The target was the bacterial lectin MVL, or possibly a single domain of it, with this sequence: MASYKVNIPAGPLWSNAEAQQVGPKIAAAHQGNFTGQWTTVVESAMSVVEVELQVENTGIHEFKTDVLAGPLWSNDEAQKLGPQIAASYGAEFTGQWRTIVEGVMSVIQIKYTF

The starting binder was a helical miniprotein of 77 residues: SDFDPAEYIARLAAGETKEERIQVMEQFMEDNEEQFLEEMEEAMKAGSRKAMDEVTQKLMKAQKEMMRLFVKSMKEV

The two are predicted to dock like this:
Amino acid sequence: MASYKVNIPAGPLWSNAEAQQVGPKIAAAHQGNFTGQWTTVVESAMSVVEVELQVENTGIHEFKTDVLAGPLWSNDEAQKLGPQIAASYGAEFTGQWRTIVEGVMSVIQIKYTF
Amino acid sequence: SDFDPAEYIARLAAGETKEERIQVMEQFMEDNEEQFLEEMEEAMKAGSRKAMDEVTQKLMKAQKEMMRLFVKSMKEV
Repeated sequence: MASYKVNIPAGPLWSNAEAQQVGPKIAAAHQGNFTGQWTTVVESAMSVVEVELQVENTGIHEFKTDVLAGPLWSNDEAQKLGPQIAASYGAEFTGQWRTIVEGVMSVIQIKYTF
Repeated sequence: SDFDPAEYIARLAAGETKEERIQVMEQFMEDNEEQFLEEMEEAMKAGSRKAMDEVTQKLMKAQKEMMRLFVKSMKEV
């Protein structure tokens, strides 16, 4: 059985002790195993935990897409809110974003790994 | 051609592989964004805040529901 590793949004994590407590819970929700590795991707706003997932076939499938995210006014805001918006879809924020209608709508790029 | 999320739901369910379902969802997300831009441009030209809000609510709701169905369907194939 093949496995693969993905980073899954965990919300803000402030210490390794917290990450080691939260990571296994997030991994279990995705039927995976927390590897122990974690990284803050948006200071004070979002960290990701690395989860090992099992694949029922031999392929790993990635899906990236831009989702409508509401107005975002700066990169600082997008990097702060993007992970939270992606998490509401159960996805990872890639860091890529763009405004599609000035003052009205931006998109953020999210990623799933299946 | 008309944008109708129900057509994408049917195509999603008809996919026999993860790759096929991903392709459907890729097409849906591209078309949903394009539809948003088209309807928002018209709402803005009309100067209608109500129409702008309605376009936003409609397309974000379609996005959220389709994403939910997509994730569920990927677990089934």

The site lay mostly across the target's β-strands. It ran from His61 and Phe63, beside Tyr112 and Phe114, past Val67 and Leu68 to a nonpolar patch around Ile100 and Met105, with Ser88 and Tyr89 on an adjoining helix. The binder covered it with its second and third helices. All structures and effects on binding were computed, not measured. Each design was made from, and compared with, the best one so far, called the parent. Swapped residues always belong to the binder, and their contact partners to the target.

Design 1 swapped Met29 to Asn, Phe36 to Tyr and Leu37 to Trp. Met29 had rested on the target's Thr65 and Val67, Phe36 on Leu68, Ile100 and Met105, and Leu37 on Ile100. The predicted effect was negative. Asn29 hydrogen-bonded to Thr65 but left Val67, Tyr36 kept the old contacts and added Val101, and Trp37 only grazed the target. Poorer nonpolar packing at 29 and 37 may have outweighed the gains.

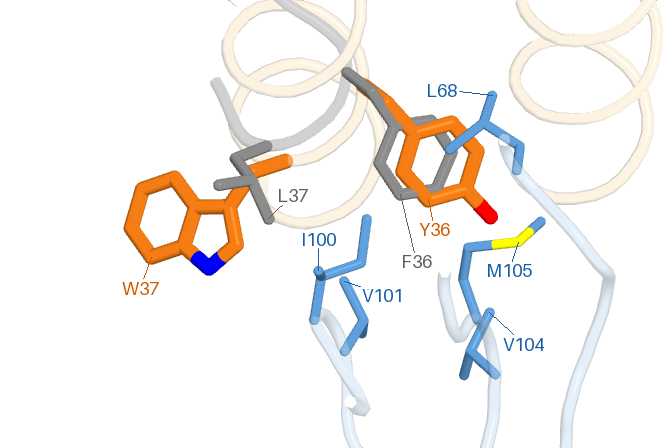
Phe36 to Tyr and Leu37 to Trp near target Leu68, Ile100 and Met105, with old side chains gray, new ones orange and target residues blue. These views use one predicted model apiece and draw its polar contacts as dashes; the description keeps to bonds found in a majority of the models.

Design 2 changed Glu19 to Asp and Met67 to Leu. Glu19 had lain against the target's His61 and hydrogen-bonded to it, while Met67 had touched Tyr89 and Tyr112. The pair had a positive predicted effect, and this design became the parent. Asp19 kept just the hydrogen bond, and Leu67 met the same tyrosines. The contacts did not explain the gain, though less flexible side chains may lose less freedom on binding.

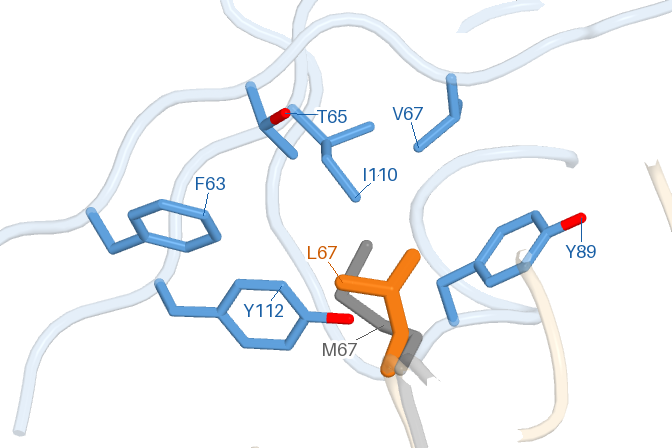
Met67 to Leu beside target Tyr89 and Tyr112.

In design 3, Asp19 went to Thr, Gln63 to His and Leu67 to Phe. Asp19 had bonded to the target's His61, and Leu67 had met the tyrosines. Gln63 had lain across Val67 and Leu68, hydrogen-bonding to Tyr89 and the Leu68 backbone. The predicted effect was strongly negative. Thr19 and His63 made only faint contact, while Phe67 left Tyr112 and reached Thr65, Val67 and Ile110. Losing the glutamine's central hydrogen bonds was a plausible cause.

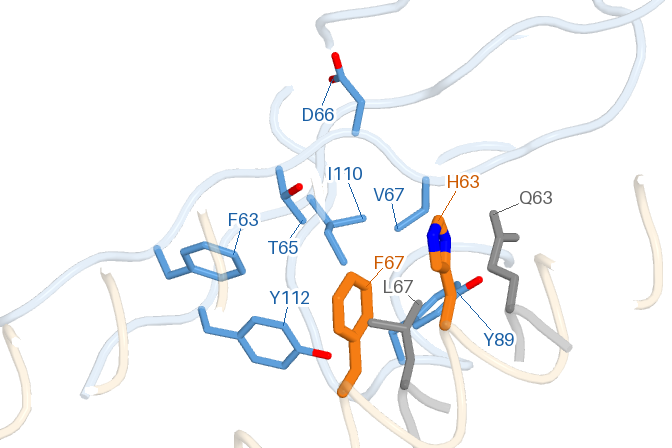
Leu67 to Phe and Gln63 to His near target Val67, Tyr89 and Tyr112.

Design 4 combined Leu59 to Phe, Ala62 to Ile and Lys64 to Arg. Leu59 had brushed the target's Leu68, Ala62 had had no lasting partner, and Lys64 had leaned on Tyr89. The predicted effect was positive, so all three swaps passed into the new parent. Arg64 stayed on Tyr89 and hydrogen-bonded to both the side chain and backbone of Ser88, as suits a long residue with several donors. This was the likeliest benefit, since Phe59 and Ile62 stayed peripheral, but no swap was tested alone. The binder's Met60 also gained Ala69, while Asp19 lost its hydrogen bond.

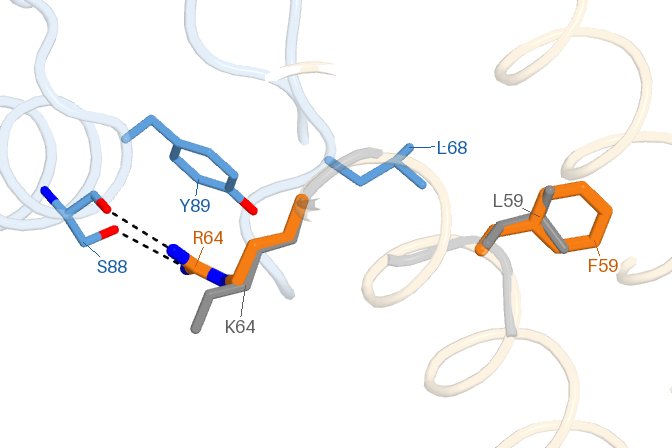
Lys64 to Arg and Leu59 to Phe with target Leu68, Ser88 and Tyr89.

Design 5 swapped Lys18 to Phe, Leu37 to Ala and Met60 to Leu. Their partners on the target had been, respectively, His61, Ile100, and Leu68 with Ala69. A large negative effect was predicted. Phe18 still touched His61, but Ala37 fell short of the target and Leu60 reached only Leu68. The shorter side chains probably left nonpolar surface uncovered.

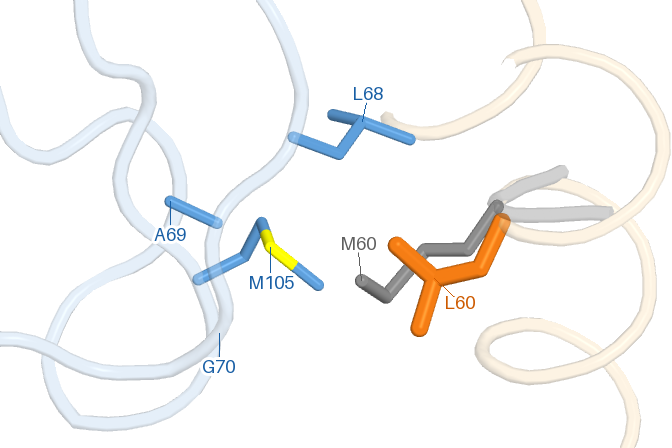
Met60 to Leu near target Leu68 and Ala69.

Design 6 paired Met29 to Asn with Val71 to Leu. Met29 had covered the target's Thr65 and Val67, and Val71 had sat against Tyr112 and Phe114. The prediction was strongly negative. Leu71 kept both rings, whereas Asn29 again exchanged its packing for a hydrogen bond to Thr65. As in design 1, the binder's Gln63 stopped lying against Leu68, suggesting that a small polar residue at 29 unsettled the middle of the interface.

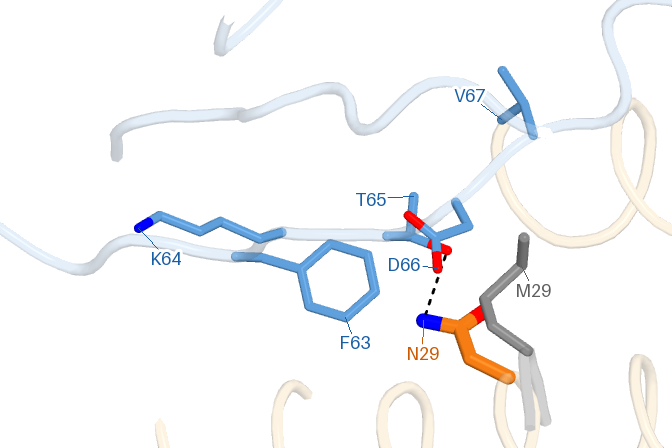
Met29 to Asn beside target Thr65 and Val67.

Design 7 changed Glu33 to Asp and Arg64 to Gln. Glu33 had formed a salt bridge with the target's Arg98 and touched Ile100, despite lying near the like-charged Asp66. Arg64 had held Ser88 and Tyr89. The predicted effect was negative. Asp33 made no steady contact, and Gln64 retained only Tyr89. Both replacements seemed too short to reach the old polar partners.

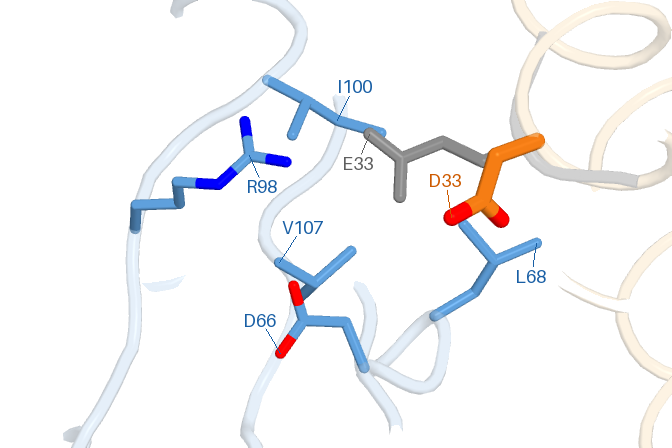
Glu33 to Asp near target Asp66, Arg98 and Ile100.

The swaps in design 8 were Leu37 to Glu and Gln63 to His. Leu37 had covered the target's Ile100, and Gln63 had hydrogen-bonded to Tyr89 and the Leu68 backbone. Together they had a large negative effect on predicted binding. Glu37 scarcely met Ile100, a poor partner for a charge. His63 lay against Val67, Leu68 and Tyr89 without hydrogen bonds, so filling the space apparently did not replace the amide's chemistry.

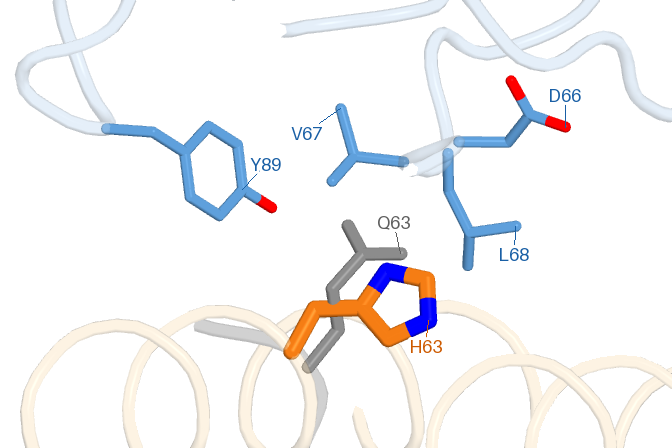
Gln63 to His among target Val67, Leu68 and Tyr89.

Design 9 took Glu38 to Met, Thr56 to Ile and Leu67 back to Met. Glu38 had had no steady partner, Thr56 had touched the target's Met105, and Leu67 had met Tyr89 and Tyr112. The predicted effect came out negative. All three positions kept their contacts unchanged, leaving the cause unclear, although the result agreed with design 2 in favoring Leu at 67.

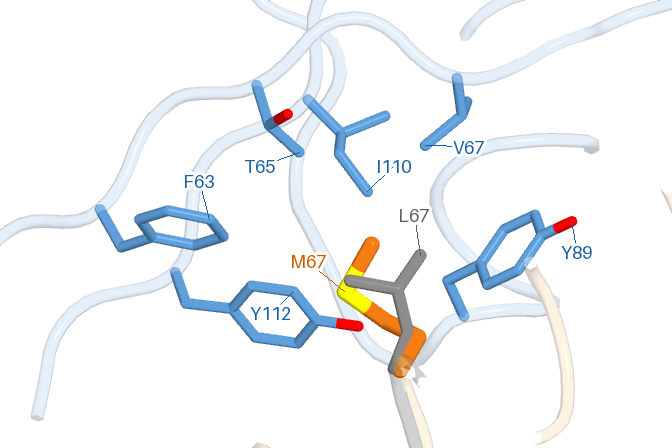
Leu67 to Met beside target Tyr89 and Tyr112.

Design 10 swapped Asn32 to Phe, Phe36 to Met and Met74 to Ser. Asn32 had skimmed the target's Leu68, Phe36 had spanned Leu68, Ile100 and Met105, and Met74 had rested on Phe114. The predicted effect was strongly negative. The binder could not be placed with confidence, so no new contacts could be assigned. Weakening two distant nonpolar anchors at once may have been responsible.

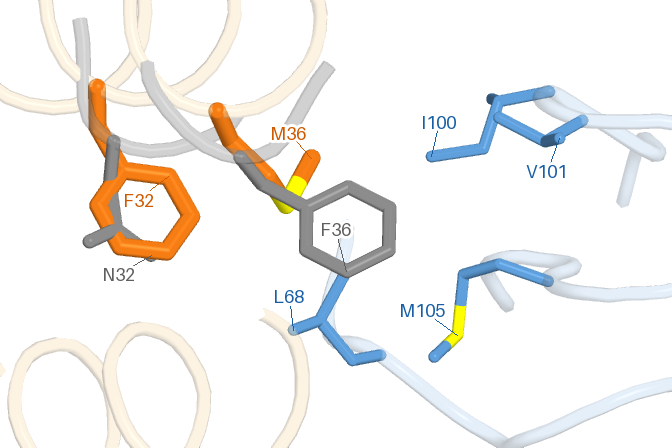
Phe36 to Met and Asn32 to Phe with target Leu68, Ile100 and Met105.

In design 11, Lys18 became Glu, Met60 became Ile and Arg64 became Trp. Lys18 had lain on the target's His61, Met60 on Leu68 and Ala69, and Arg64 on Tyr89 while bonding to Ser88. A negative effect was predicted. Glu18 hardly touched His61, Ile60 lost Ala69, and Trp64 kept Tyr89 without the Ser88 bonds. Each loss could have contributed.

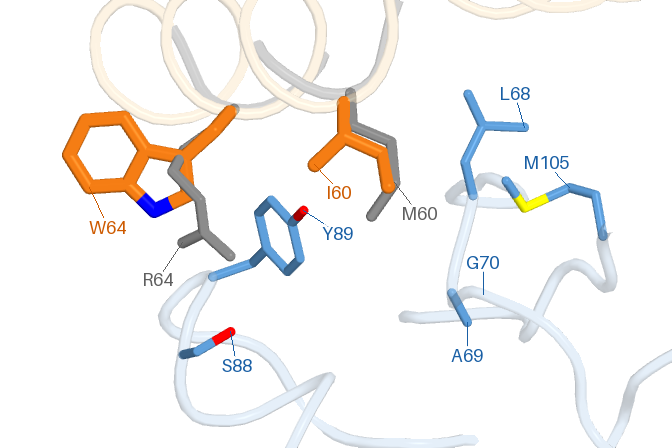
Met60 to Ile and Arg64 to Trp near target Leu68, Ala69, Ser88 and Tyr89.

Design 12 brought together Glu33 to Trp, Phe36 to Met and Arg64 to Glu. Glu33 had paired with the target's Arg98, Phe36 had covered the Leu68, Ile100 and Met105 patch, and Arg64 had bonded to Ser88. The effect on predicted binding was large and negative. Trp33 spread over Pro9, Asp66, Leu68, Ile100 and Val107, but Met36 only brushed Leu68 and Glu64 kept only Tyr89. The broad new contact apparently could not repay the lost salt bridge, hydrogen bonds and aromatic packing.

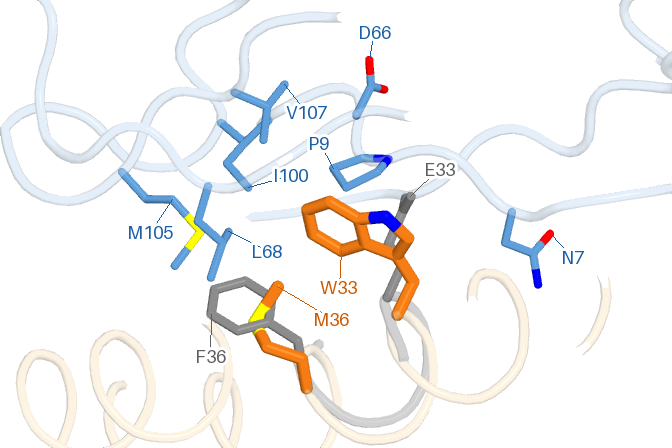
Glu33 to Trp and Phe36 to Met near target Pro9, Asp66, Leu68 and Ile100, with the old binder overlaid on the new pose.

Design 13 swapped Arg64 to Pro, Leu67 to Met and Val71 to Lys. Arg64 had engaged the target's Ser88 and Tyr89, Leu67 the two tyrosines, and Val71 Tyr112 and Phe114. The predicted effect was again strongly negative. Met67 and Lys71 kept those partners, and Lys71 added a hydrogen bond to the Tyr89 backbone. Pro64 lost Ser88 and, lacking a backbone NH, probably strained the binder's third helix.

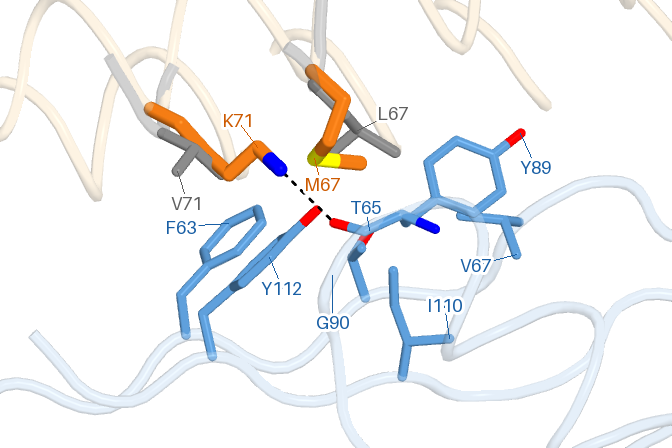
Leu67 to Met and Val71 to Lys near target Tyr89 and Tyr112.

Design 14 changed Asp19 to Leu, Val71 to Tyr and Met74 to Val. Asp19 had only grazed the target's His61, Val71 had touched Tyr112 and Phe114, and Met74 had touched Phe114. The prediction was negative. Each replacement kept the same partners, so the contacts offered no explanation, though valine's weak preference for helices may have mattered at 74.

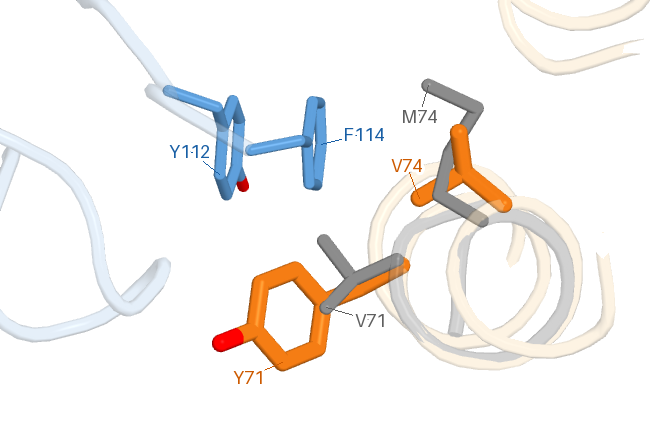
Val71 to Tyr and Met74 to Val against target Tyr112 and Phe114.

Design 15 paired Asp19 to Asn with Ile22 to Phe. Asp19 had been marginal at the target's His61, while Ile22 had rested on His61 and Phe63. These swaps had a negative predicted effect. Asn19 made no lasting contact, and Phe22 extended to Glu62 and Phe114 as well as the old partners. Why the wider contact did not help was unclear; the ring may have fitted less comfortably.

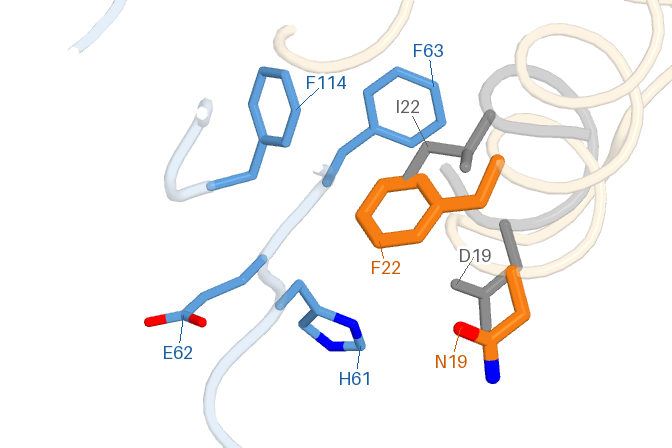
Ile22 to Phe and Asp19 to Asn near target His61, Phe63 and Phe114.

Design 16 swapped Glu26 to Tyr, Phe36 to Leu and Leu37 to His. Glu26 had lain along the target's Phe63, Phe36 across Leu68, Ile100 and Met105, and Leu37 on Ile100. The modelled effect was strongly negative. Tyr26 additionally reached the target's Tyr4 and hydrogen-bonded to its Lys64 backbone, and His37 added Met46, but Leu36 held only Leu68. The smaller residue at 36 probably could not span the patch.

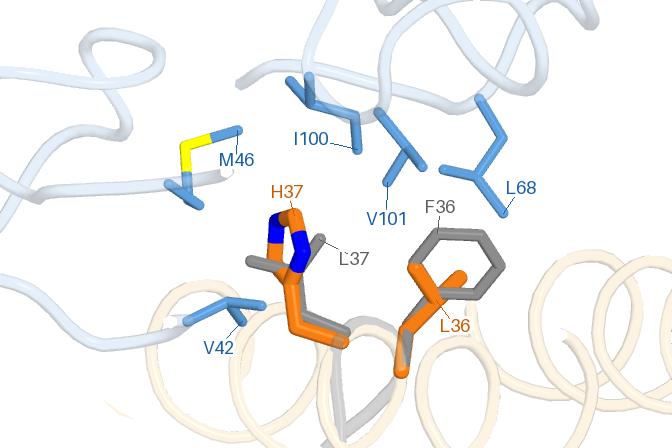
Phe36 to Leu and Leu37 to His near target Met46, Leu68 and Ile100, with the old binder overlaid on the new pose.

In design 17, Glu33 went to Arg and Met74 to Ser. Glu33 had been salt-bridged to the target's Arg98, and Met74 had covered Phe114. A large negative effect was predicted. Arg33 hydrogen-bonded to the Asp66 backbone but set a positive charge beside Arg98, likely turning attraction into repulsion. Ser74 still touched Phe114, though with little nonpolar surface, and the binder's Val71 lost that ring.

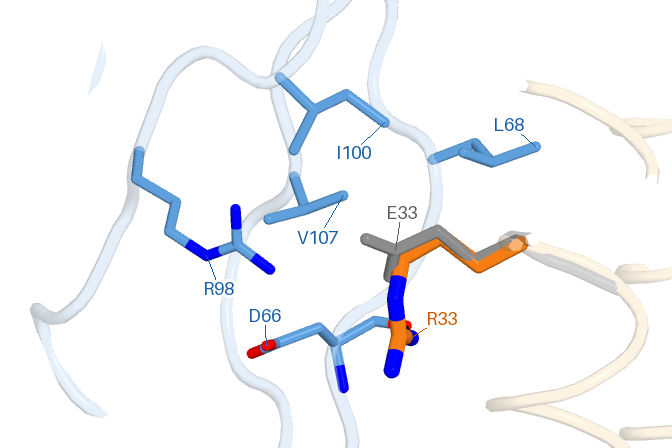
Glu33 to Arg near target Asp66 and Arg98, with the old binder overlaid on the new pose.

Design 18 changed Phe59 to Val and Arg64 to Asn. Phe59 had just reached the target's Leu68, and Arg64 had bonded to Ser88 over Tyr89. The predicted effect was negative. Val59 sat more firmly on Leu68, and Asn64 touched and hydrogen-bonded to Tyr89. Like the other replacements for Arg64, however, it missed Ser88, which may have been the costlier change.

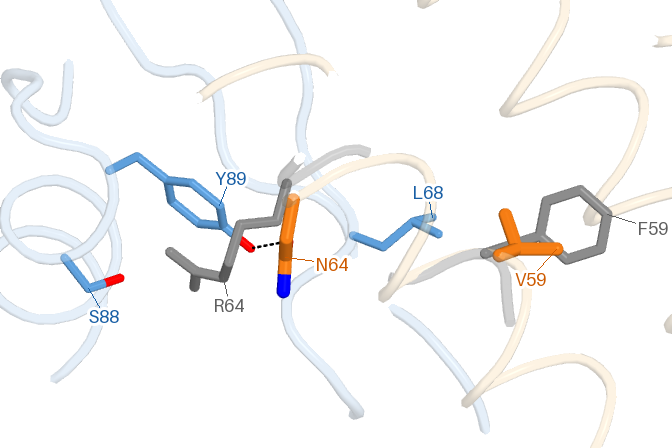
Arg64 to Asn and Phe59 to Val with target Leu68, Ser88 and Tyr89.

Design 19 combined Phe36 to Val, Leu67 to Met and Val71 to Lys. Phe36 had bridged the target's Leu68, Ile100 and Met105, Leu67 had met Tyr89 and Tyr112, and Val71 had met Tyr112 and Phe114. Their predicted effect was negative. Val36 retained only Leu68, a probable cost, while Met67 added Thr65 and Lys71 again bonded to the Tyr89 backbone. Design 13 shared the latter two swaps and fared worse, suggesting that Pro64 did more harm than Val36.

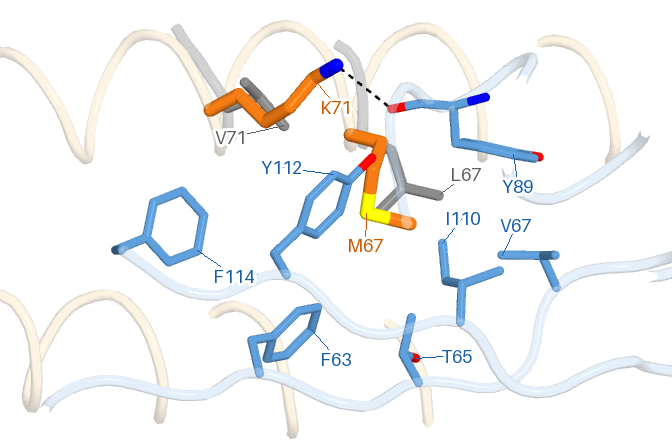
Leu67 to Met and Val71 to Lys near target Thr65, Tyr89, Tyr112 and Phe114.

The best overall was design 4, carrying Glu19 to Asp, Leu59 to Phe, Ala62 to Ile, Lys64 to Arg and Met67 to Leu. Its interface was confidently modelled, and the predicted effect relative to the start was strongly positive. Its sequence was: SDFDPAEYIARLAAGETKDERIQVMEQFMEDNEEQFLEEMEEAMKAGSRKAMDEVTQKFMKIQREMLRLFVKSMKEV

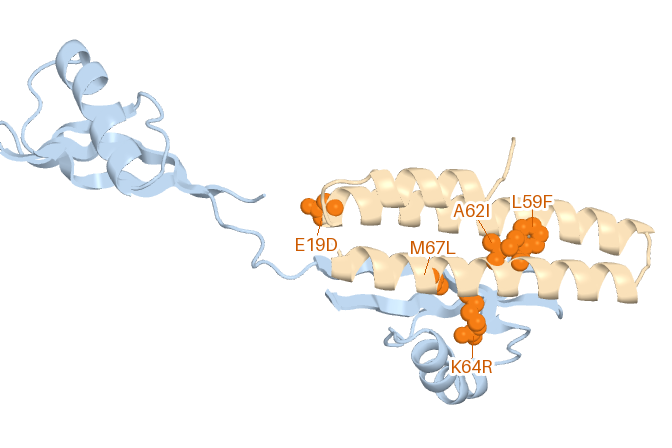
The whole final complex, with the target pale blue, the binder pale orange and side chains that differ from the start as orange spheres.

Because swaps always came in groups, preferences at single positions remained inferences. The predictions favored a largely nonpolar binder face: Phe36 and Leu37 over the target's Ile100 patch, Met29 on Val67, Met60 on Leu68 and Ala69, and Ile22, Leu67, Val71 and Met74 against the target's aromatic rings. They also favored well-placed polar side chains long enough to reach their partners: Glu33 for the target's Arg98, Gln63 for Tyr89 and the Leu68 backbone, and Arg64 for Ser88. They argued against shrinking the nonpolar anchors or making them polar, placing a positive charge beside Arg98, putting proline within a helix, and adding large rings merely to touch more of the target.